Engineer: The target is a substrate-binding periplasmic protein from Psychromonas.

Target sequence: MKIILLLPLLLSLSCQAEKVNLVTGDFPPFVGGHLENGGLAAEIIQHIFTAMGHQPEIVFRPWKRGFSATMNGQFLGTFPYSKNSEREKILYFSNVMYELQEYFFTKQDFNLNYQSEKDLTGLRICKPIGYNLFGLKKLAEKNVIKLARPKSMGHCFKMLESDRVELVMTNEIAGWKFIEDLFENRNNFKMLEKSFVKIGHYFIIPKTNAEGEKIIKKFNEVLSSLASSGEIKAIQDKHIK

Starting minibinder: MRRRLSDDDLEFLRRLFEQLLRMYGDDPDAVFDAMKELLAFDDGDDDDDTLDVAAEFLDRYRRRRRR

Backbone model:
């Protein structure tokens, strides 16, 4: 009698702690299999799904393969992704987890007072093929700037070092990471003080998942709680110095 | 094509292209633009050239329509 009563209770507890398969890529310090707790964004995701009563399992894959696998239903969701109108048609988005600003990187001796779009007139600006342009496309179409689109961000910074472009656009963390990996003296470069645009980063679930909207709603409730308690900032401060 | 995608990746891209064709009223240029936005890099390193494959799907579609 006592053993039978305990068995249903134990099974109920087991069912509450279901595995959740998630996928991400490599983008230090936000995500990466070699990073502490998988990186800043992976740690946020881990805390949220654990607080929702799940056992999150985060797999690291090349970005496009992870996205494809998520759209095919192999993963519940993926992260981090920026929002755009085409993505919003087929994906549920969480509330913003964090924001990154897109800055212009240049050589230390380049003299530019960047305060508005017109100050970029005639400049050669580098952003690789396949990267989000975040408004640079409009400037190039209006002939305000000349856009250089090599195959990699590393190539953009090599072009900057060799004076083949005046500016490279990327976020603060990626930009300094590339400079430090490629060059001996980061002090030969600077980041302009004014950002070009601010970009939110999100957790996403395909709209083909019938539970996706409900999961995102609960995700957002927990995210809000962690933000209010200061845990999001604590995670950010641990990974970004 | 610079590198080989898995059969699952190719099938996903084919299905995505066809789904977008239905959404955009059989407008392959709009579909290609939509695929570029769906798959665009968000300032991380990427080891995958899926935009080259998406361009190949568009080119094959245009050749078939001209026949």
């Amino acid at each position: 009698m006592k053993i039978i009563l305990l068995l249903p209770l134990l099974l109920s507890l087991s069912c509450q702690a279901e595995k959740v398969n998630l996928v991400t890529g490599d983008f230090p310090p936000f995500v990466g299999g070699h990073l502490e707790n998988g990186g800043l964004a992976a740690e946020i995701i881990q805390h949220i799904f654990t607080a929702m009563g799940h056992q999150p399992e985060i797999v690291f894959r090349p970005w496009k393969r992870g996205f494809s696998a998520t759209m095919n239903g192999q993963f519940l969701g993926t992260f981090p992704y920026s929002k755009n109108s085409e993505r919003e048609k087929i994906l549920y988005f969480s509330n913003v987890m964090y924001e990154l600003q897109e800055y212009f990187f240049t050589k230390q001796d380049f003299n530019l007072n960047y305060q508005s779009e017109k100050d970029l007139t005639g400049l050669r600006i580098c952003k690789p093929i396949g990267y989000n342009l975040f408004g640079l496309k409009k400037l190039a179409e209006k002939n305000v700037i000349k856009l250089a689109r090599p195959k990699s961000m590393g190539h953009c910074f090599k072009m900057l070092e060799s004076d083949r472009v005046e500016l490279v656009m990327t976020n603060e963390i990626a930009g300094w990471k590339f400079i430090e990996d490629l060059f001996e003296n980061r002090n030969n470069f600077k980041m302009l003080e004014k950002s070009f645009v601010k970009i939110g980063h999100y957790f996403i679930i395909p709209k083909t998942n019938a539970e996706g909207e409900k999961i995102i709603k609960k995700f957002n409730e927990v995210l809000s709680s962690l933000a209010s308690s200061g845990e999001i900032k604590a995670i950010q401060d641990k990974h970004i110095k | 094509m610079r590198r080989r995608l898995s059969d699952d990746d190719l099938e996903f891209l084919r299905r995505l292209f066809e789904q977008l064709l239905r959404m955009y009223g059989d407008d392959p240029d709009a579909v290609f633009d939509a695929m570029k936005e769906l798959l665009a890099f968000d300032d991380g390193d990427d080891d995958d050239d899926t935009l080259d494959v998406a361009a190949e799907f568009l080119d094959r579609y245009r050749r078939r329509r001209r026949r």

Analyst: All the structures and binding outcomes here come from computation, and none is a measurement.

Engineer: The first design has D8→T and F41→W. Binder D8 grazes target S68 and N72, while F41 rests against target K64, G130 and Y131, its backbone hydrogen-bonding to G130 and N132. Would this outcompete the parent, our best design so far?

Analyst: Plausibly not; they are predicted to be evenly matched, so the parent stays. T8 finds no lasting partner, and W41 repeats the phenylalanine's contacts, suggesting room for a larger ring.

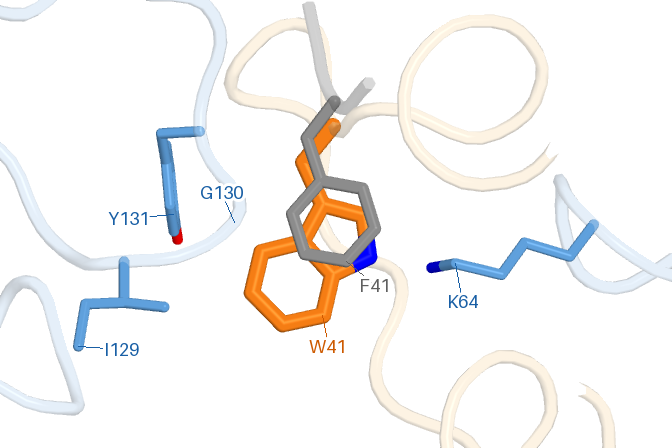
F41→W beside target K64, G130 and Y131, with the old side chain gray, the new one orange and target residues blue. Throughout, dashed lines are the polar contacts of just the one model drawn; the text follows the consensus of the predictions, so the two can differ.

Engineer: A34 touches target E86, and L51 brushes target G130. What is the net effect of A34→Q with L51→Y?

Analyst: No net effect on predicted binding, and neither is kept. Q34 still meets E86 and Y51 settles against G130, but the extra bulk apparently adds little.

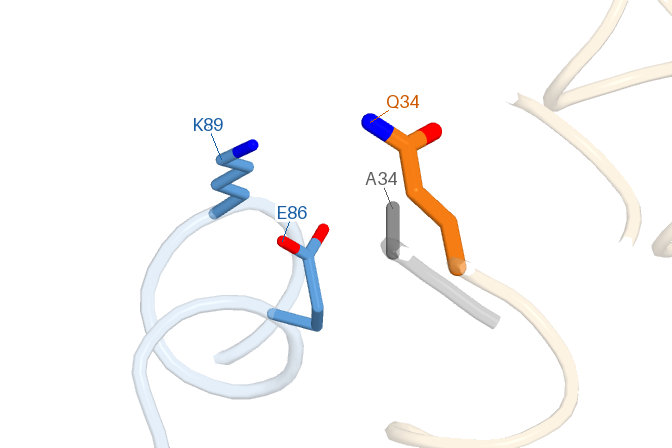
A34→Q with target E86 and K89.

Engineer: R2 sits near target K151, another positive charge. Is R2→I likely to gain or lose affinity?

Analyst: Likely neither; predicted affinity holds and the parent stays. I2 removes the charge pairing but makes no stable contact, so any repulsion was probably minor.

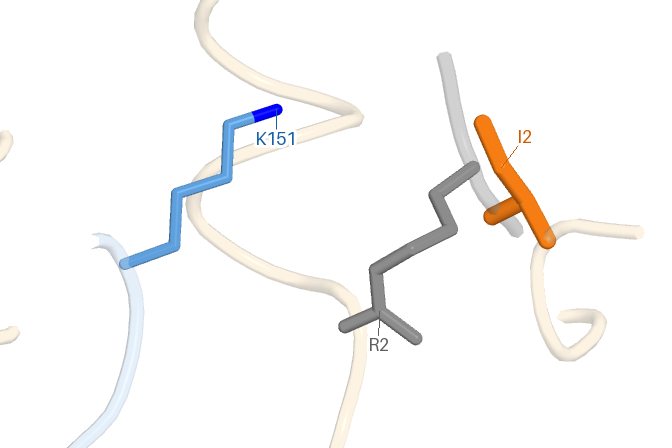
R2→I with target K151.

Engineer: Next come E37→R, F41→L and L51→H. E37 touches target E86 and bonds through its backbone to N84; F41 and L51 sit by target G130. Would this beat the parent?

Analyst: No, it is predicted to lose, and is dropped. No reliable binding arrangement emerges, so contacts cannot tell us which mutation matters.

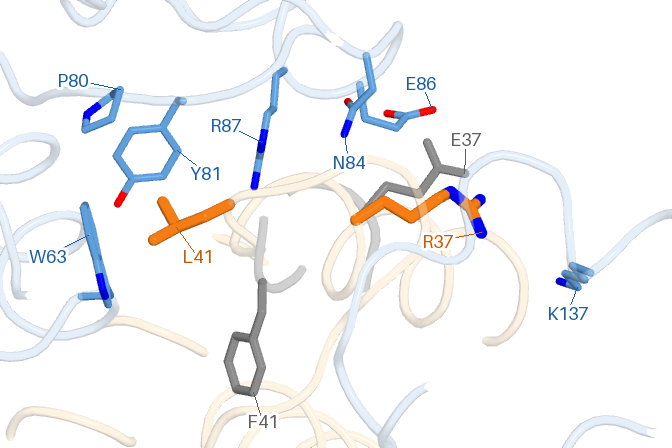
F41→L and E37→R overlaid on the parent's pose, near target W63, Y81, E86 and K137.

Engineer: Consider D8→G, L38→V and D42→S. D8 is peripheral, L38 nestles against target E86, R87 and I90, and D42 hydrogen-bonds to target S82 and salt-bridges R87. How does binding change?

Analyst: A predicted net loss, so we keep the parent. The model cannot place this binder with confidence. Valine's shorter reach, serine's missing charge or glycine's weakening of the helix could each contribute.

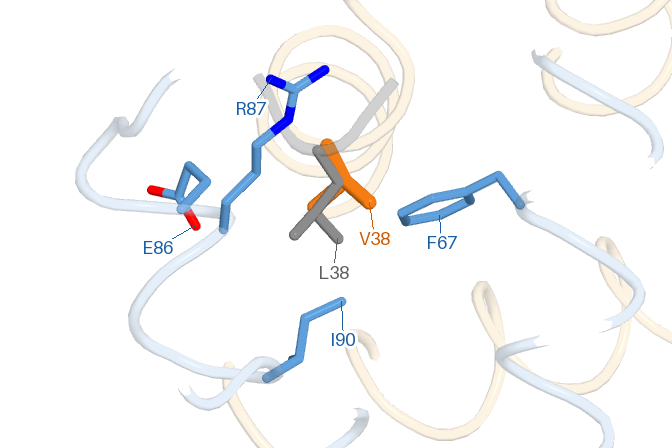
L38→V with target F67, E86, R87 and I90.

Engineer: Loop residue D45 only skims target W63 and Y131. How do you assess D45→P?

Analyst: A large predicted gain in affinity makes this the new parent. P45 lies against target F27 and K177. Binder F41, D42 and D43 pick up target W63, F134 and Y131 respectively, while some packing on K64 disappears. Proline probably stiffens the loop and suits these aromatic surroundings better than a charge does.

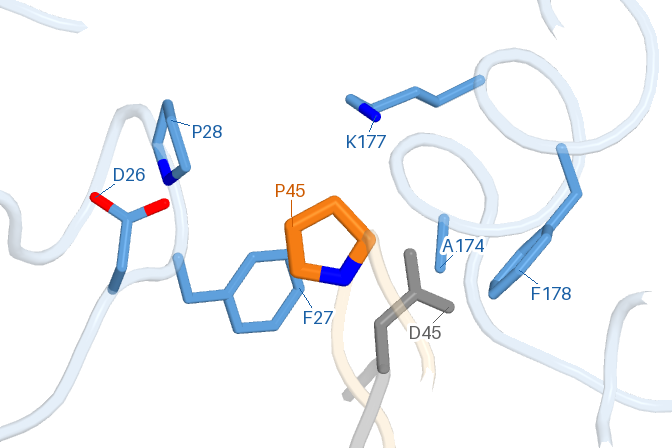
D45→P with the old binder overlaid on the new pose, near target F27, K177 and F178.

Engineer: F12, in the first helix, leans on target F67, S68 and M71. Would F12→T outcompete the new parent?

Analyst: Plausibly not; the predictions are level, so it is not adopted. The binder shifts, and T12 touches target S68 and A69 and hydrogen-bonds to N72 and Q74. Polar contacts seem able to stand in for the ring.

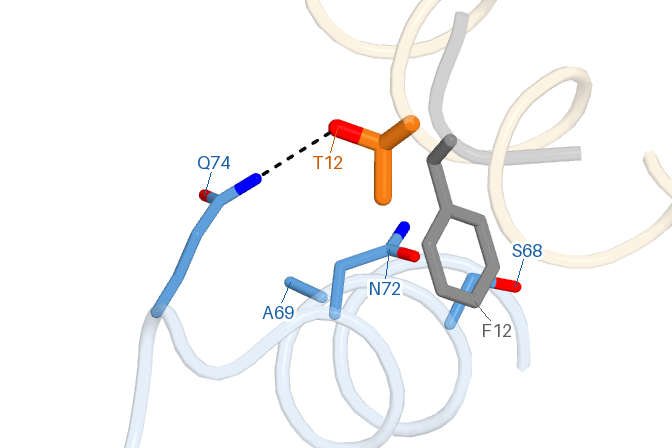
F12→T with the old binder overlaid on the new pose, near target S68, A69, N72 and Q74.

Engineer: What is the net effect of L38→M with P45→L? L38 contacts target E86, R87 and I90, and P45 contacts target F27 and K177.

Analyst: A net loss in predicted binding; both are discarded. M38 keeps its partners and adds target F67, while L45 touches F27 and W63. The aromatic contacts that binder residues 41 to 43 gained with proline vanish. The loop may have lost its preferred shape, though methionine could share the blame.

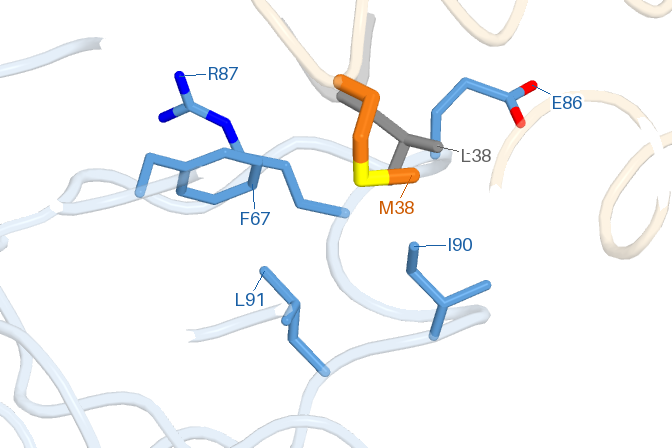
L38→M with target F67, E86, R87 and I90.

Engineer: Now assess F12→D, R15→N and L39→F. F12 lies on target F67, S68 and M71, R15 grazes target N72, and L39 touches target F67 and bonds through its backbone to K64.

Analyst: Affinity is predicted to rise, and all three enter the parent. The binder shifts: D12 hydrogen-bonds to target N72 and Q74, N15 also bonds to N72, and F39 rests on K64 and F67. Binder L5 and D9 gain packing on target R65. Short polar groups plausibly suit the target's amides, but no mutation can be credited alone.

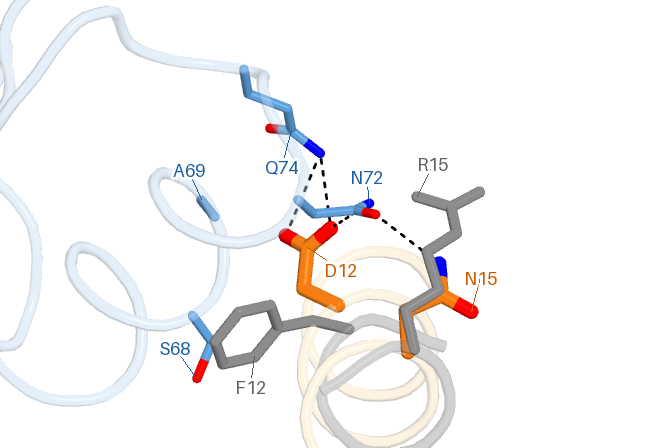
F12→D and R15→N with the old binder overlaid on the new pose, near target S68, A69, N72 and Q74.

Engineer: With D12 bonded to target N72 and Q74, would D12→N do better?

Analyst: Plausibly not; they are modelled as equals, and D12 stays. N12 preserves those hydrogen bonds, so the negative charge appears dispensable.

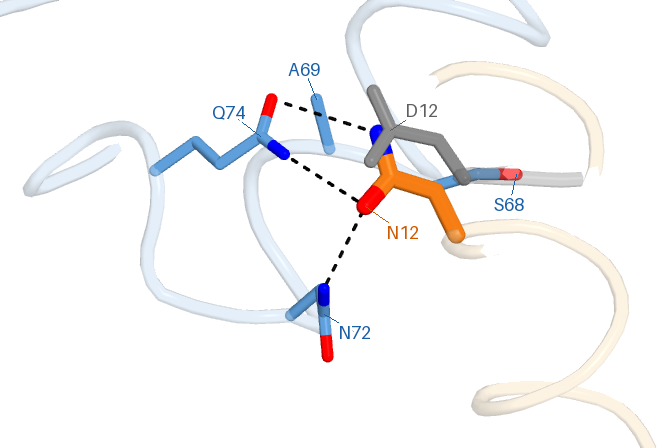
D12→N with target S68, A69, N72 and Q74.

Engineer: D43 salt-bridges target K127 but lies near negative E102, and D48 salt-bridges target K64 and R65. What do D43→I and D48→Y do together?

Analyst: They give a predicted net loss in binding and are not kept. I43 reaches target F27, W63 and P80, but Y48 has no consistent partner. The added nonpolar contact may not repay the lost salt bridges.

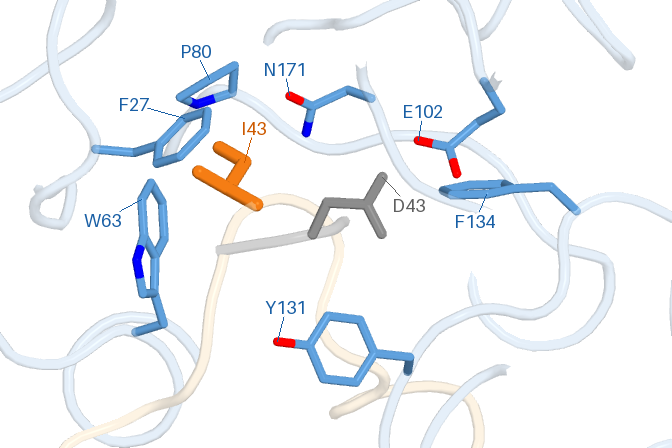
D43→I with target F27, W63, P80 and E102.

Engineer: E37 still contacts target N84 and E86, and D49 just brushes target R65. Is affinity likely to rise or fall with E37→F and D49→N?

Analyst: It is expected to fall, so the parent stands. F37 and N49 keep the same contacts, leaving the result unexplained. Removing negative charges near a target surface rich in lysine and arginine is one possibility.

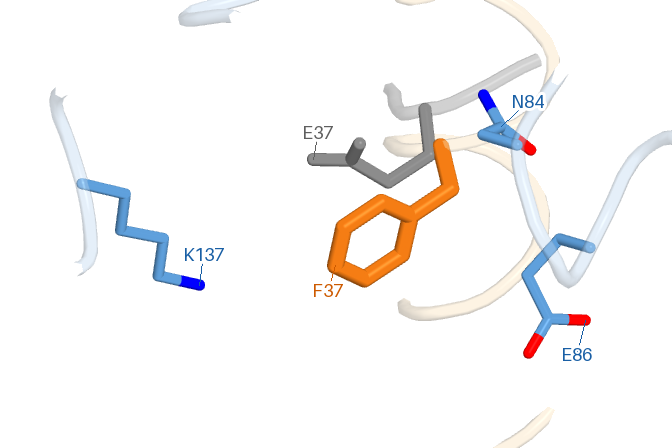
E37→F with target N84, E86 and K137.

Engineer: Take L5→I, L38→K and D42→G. L5 rests on target R65, L38 sits among target F67, E86, R87 and I90, and D42 bonds to target S82, R87 and N132. Would this outcompete the parent?

Analyst: No, it is predicted to lose heavily and is dropped. There is no dependable pose. Lysine brings charge into a partly greasy site beside R87, and glycine removes a bonding side chain; either could be costly.

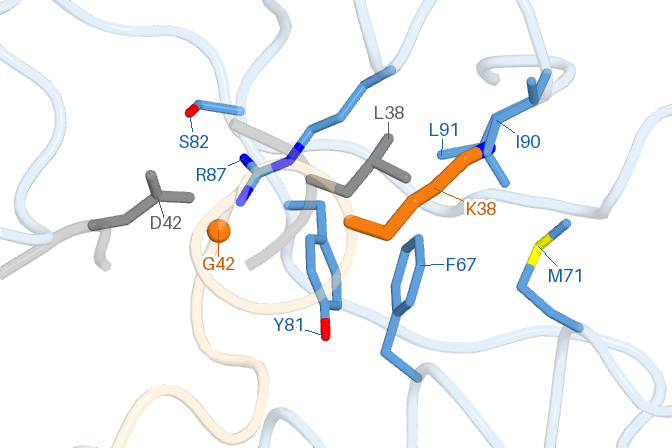
D42→G and L38→K overlaid on the parent's pose, near target F67, S82, R87 and I90.

Engineer: D9 forms a salt bridge with target R65. What is the net effect of D9→E?

Analyst: None on predicted binding, so D9 remains. E9 makes the same bridge, suggesting that either acid can reach the flexible arginine.

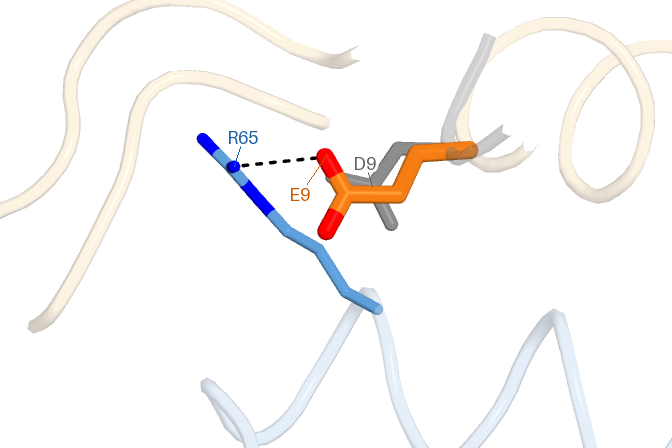
D9→E with target R65.

Engineer: How do you assess L16→T with L38→N? L16 covers target F67, S68 and M71, and L38 also meets F67, along with E86, R87 and I90.

Analyst: A large loss of affinity is predicted, and neither is retained. The binder's placement becomes uncertain. Both mutations make a leucine smaller and polar, which probably leaves the nonpolar patch around target F67 poorly covered.

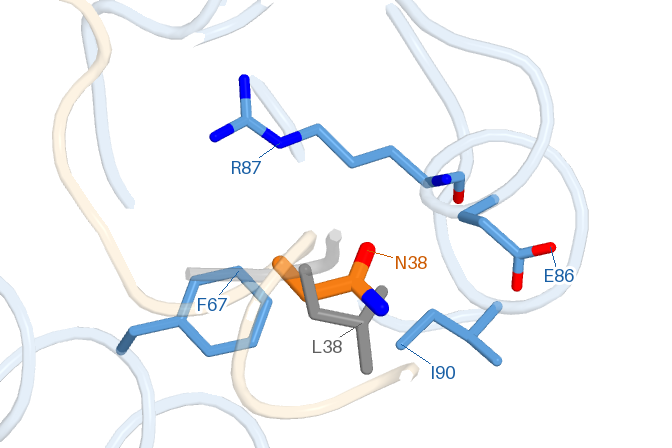
L38→N with target F67, E86, R87 and I90.

Engineer: R3's backbone bonds to target R65. F41 touches target Y131, with backbone bonds to G130 and N132. Would R3→E with F41→A beat the parent?

Analyst: Yes, the prediction says it would, and it becomes the parent. E3 and A41 retain those contacts, while binder D43 gains a hydrogen bond to target T170 and D46 meets Y131. An acid may suit R65 better, and position 41 seems to work through its backbone, but the two effects cannot be separated.

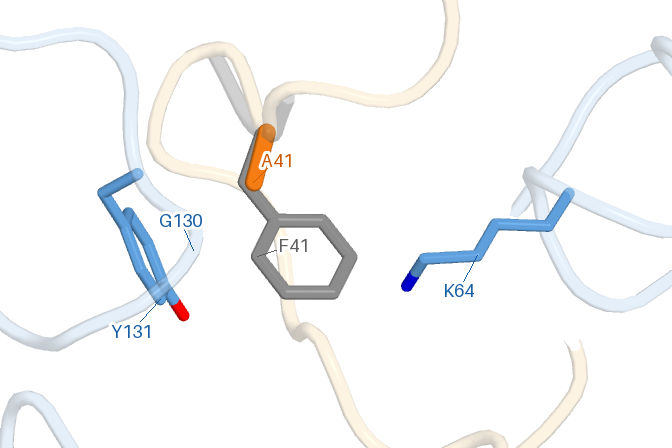
F41→A with target K64, G130 and Y131.

Engineer: D43 bonds to target K127, T170 and N171 while close to E102, and G44's backbone bonds to target Y131. What is the net effect of D43→G and G44→P?

Analyst: A net gain in predicted binding, and both are kept. G43 makes only faint contact, while P44 lies against target F27. Binder E3 and E37 gain salt bridges to target R65 and K137 respectively, though D42 loses its bridge to R87. The pair may reshape the loop favorably while easing repulsion from E102.

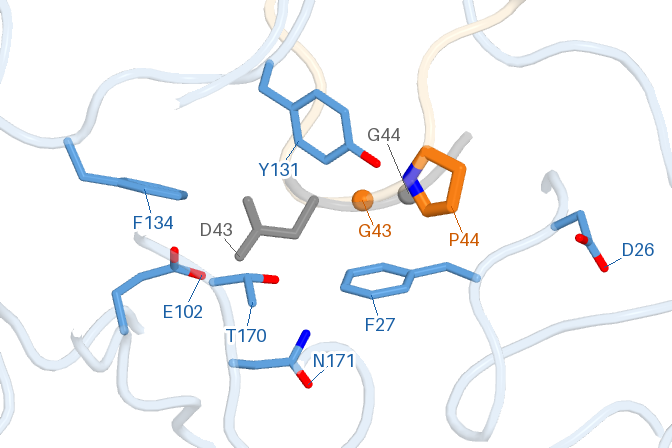
D43→G and G44→P with target F27, E102, Y131 and T170.

Engineer: Which design is best overall?

Analyst: That last one, predicted to bind far better than the start, with a confidently modelled interface. It carries R3→E, F12→D, R15→N, L39→F, F41→A, D43→G, G44→P and D45→P.

Final sequence: MRERLSDDDLEDLRNLFEQLLRMYGDDPDAVFDAMKELFAADGPPDDDDTLDVAAEFLDRYRRRRRR

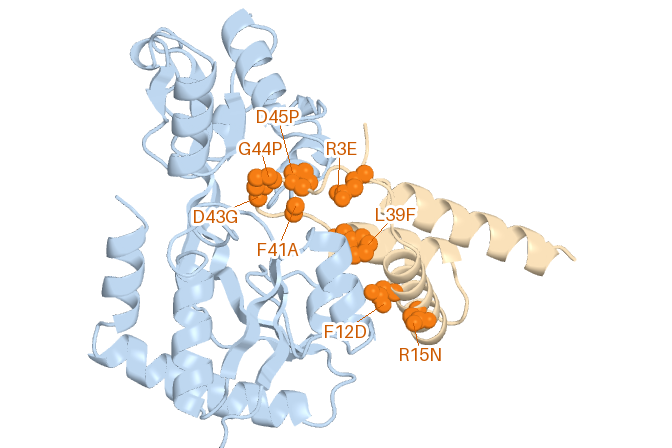
The final complex, with the target pale blue, the binder pale orange and side chains that differ from the start as orange spheres.

Engineer: What does this target want from a binder?

Analyst: The predictions favor nonpolar side chains at binder positions 16, 38 and 39, covering target F67 and nearby M71 and I90. Short hydrogen-bonding residues at 12 and 15 suit target N72 and Q74, while acids at 3, 9, 37, 46 and 48 complement target K64, R65 and K137.

In the binder's loop, proline at 45 is the only gain traced to a single mutation, and it works well alongside G43 and P44, near target F27 and Y131. Position 41 needs no ring to bond its backbone to target G130 and N132, and D42 supplies hydrogen bonds to target S82, N132 and H201.

The predictions argue against replacing binder L38, especially with a polar residue, and against giving up L16, E37, D42, P45 or D48. Those losses all come from combined mutations, so each individual warning is tentative.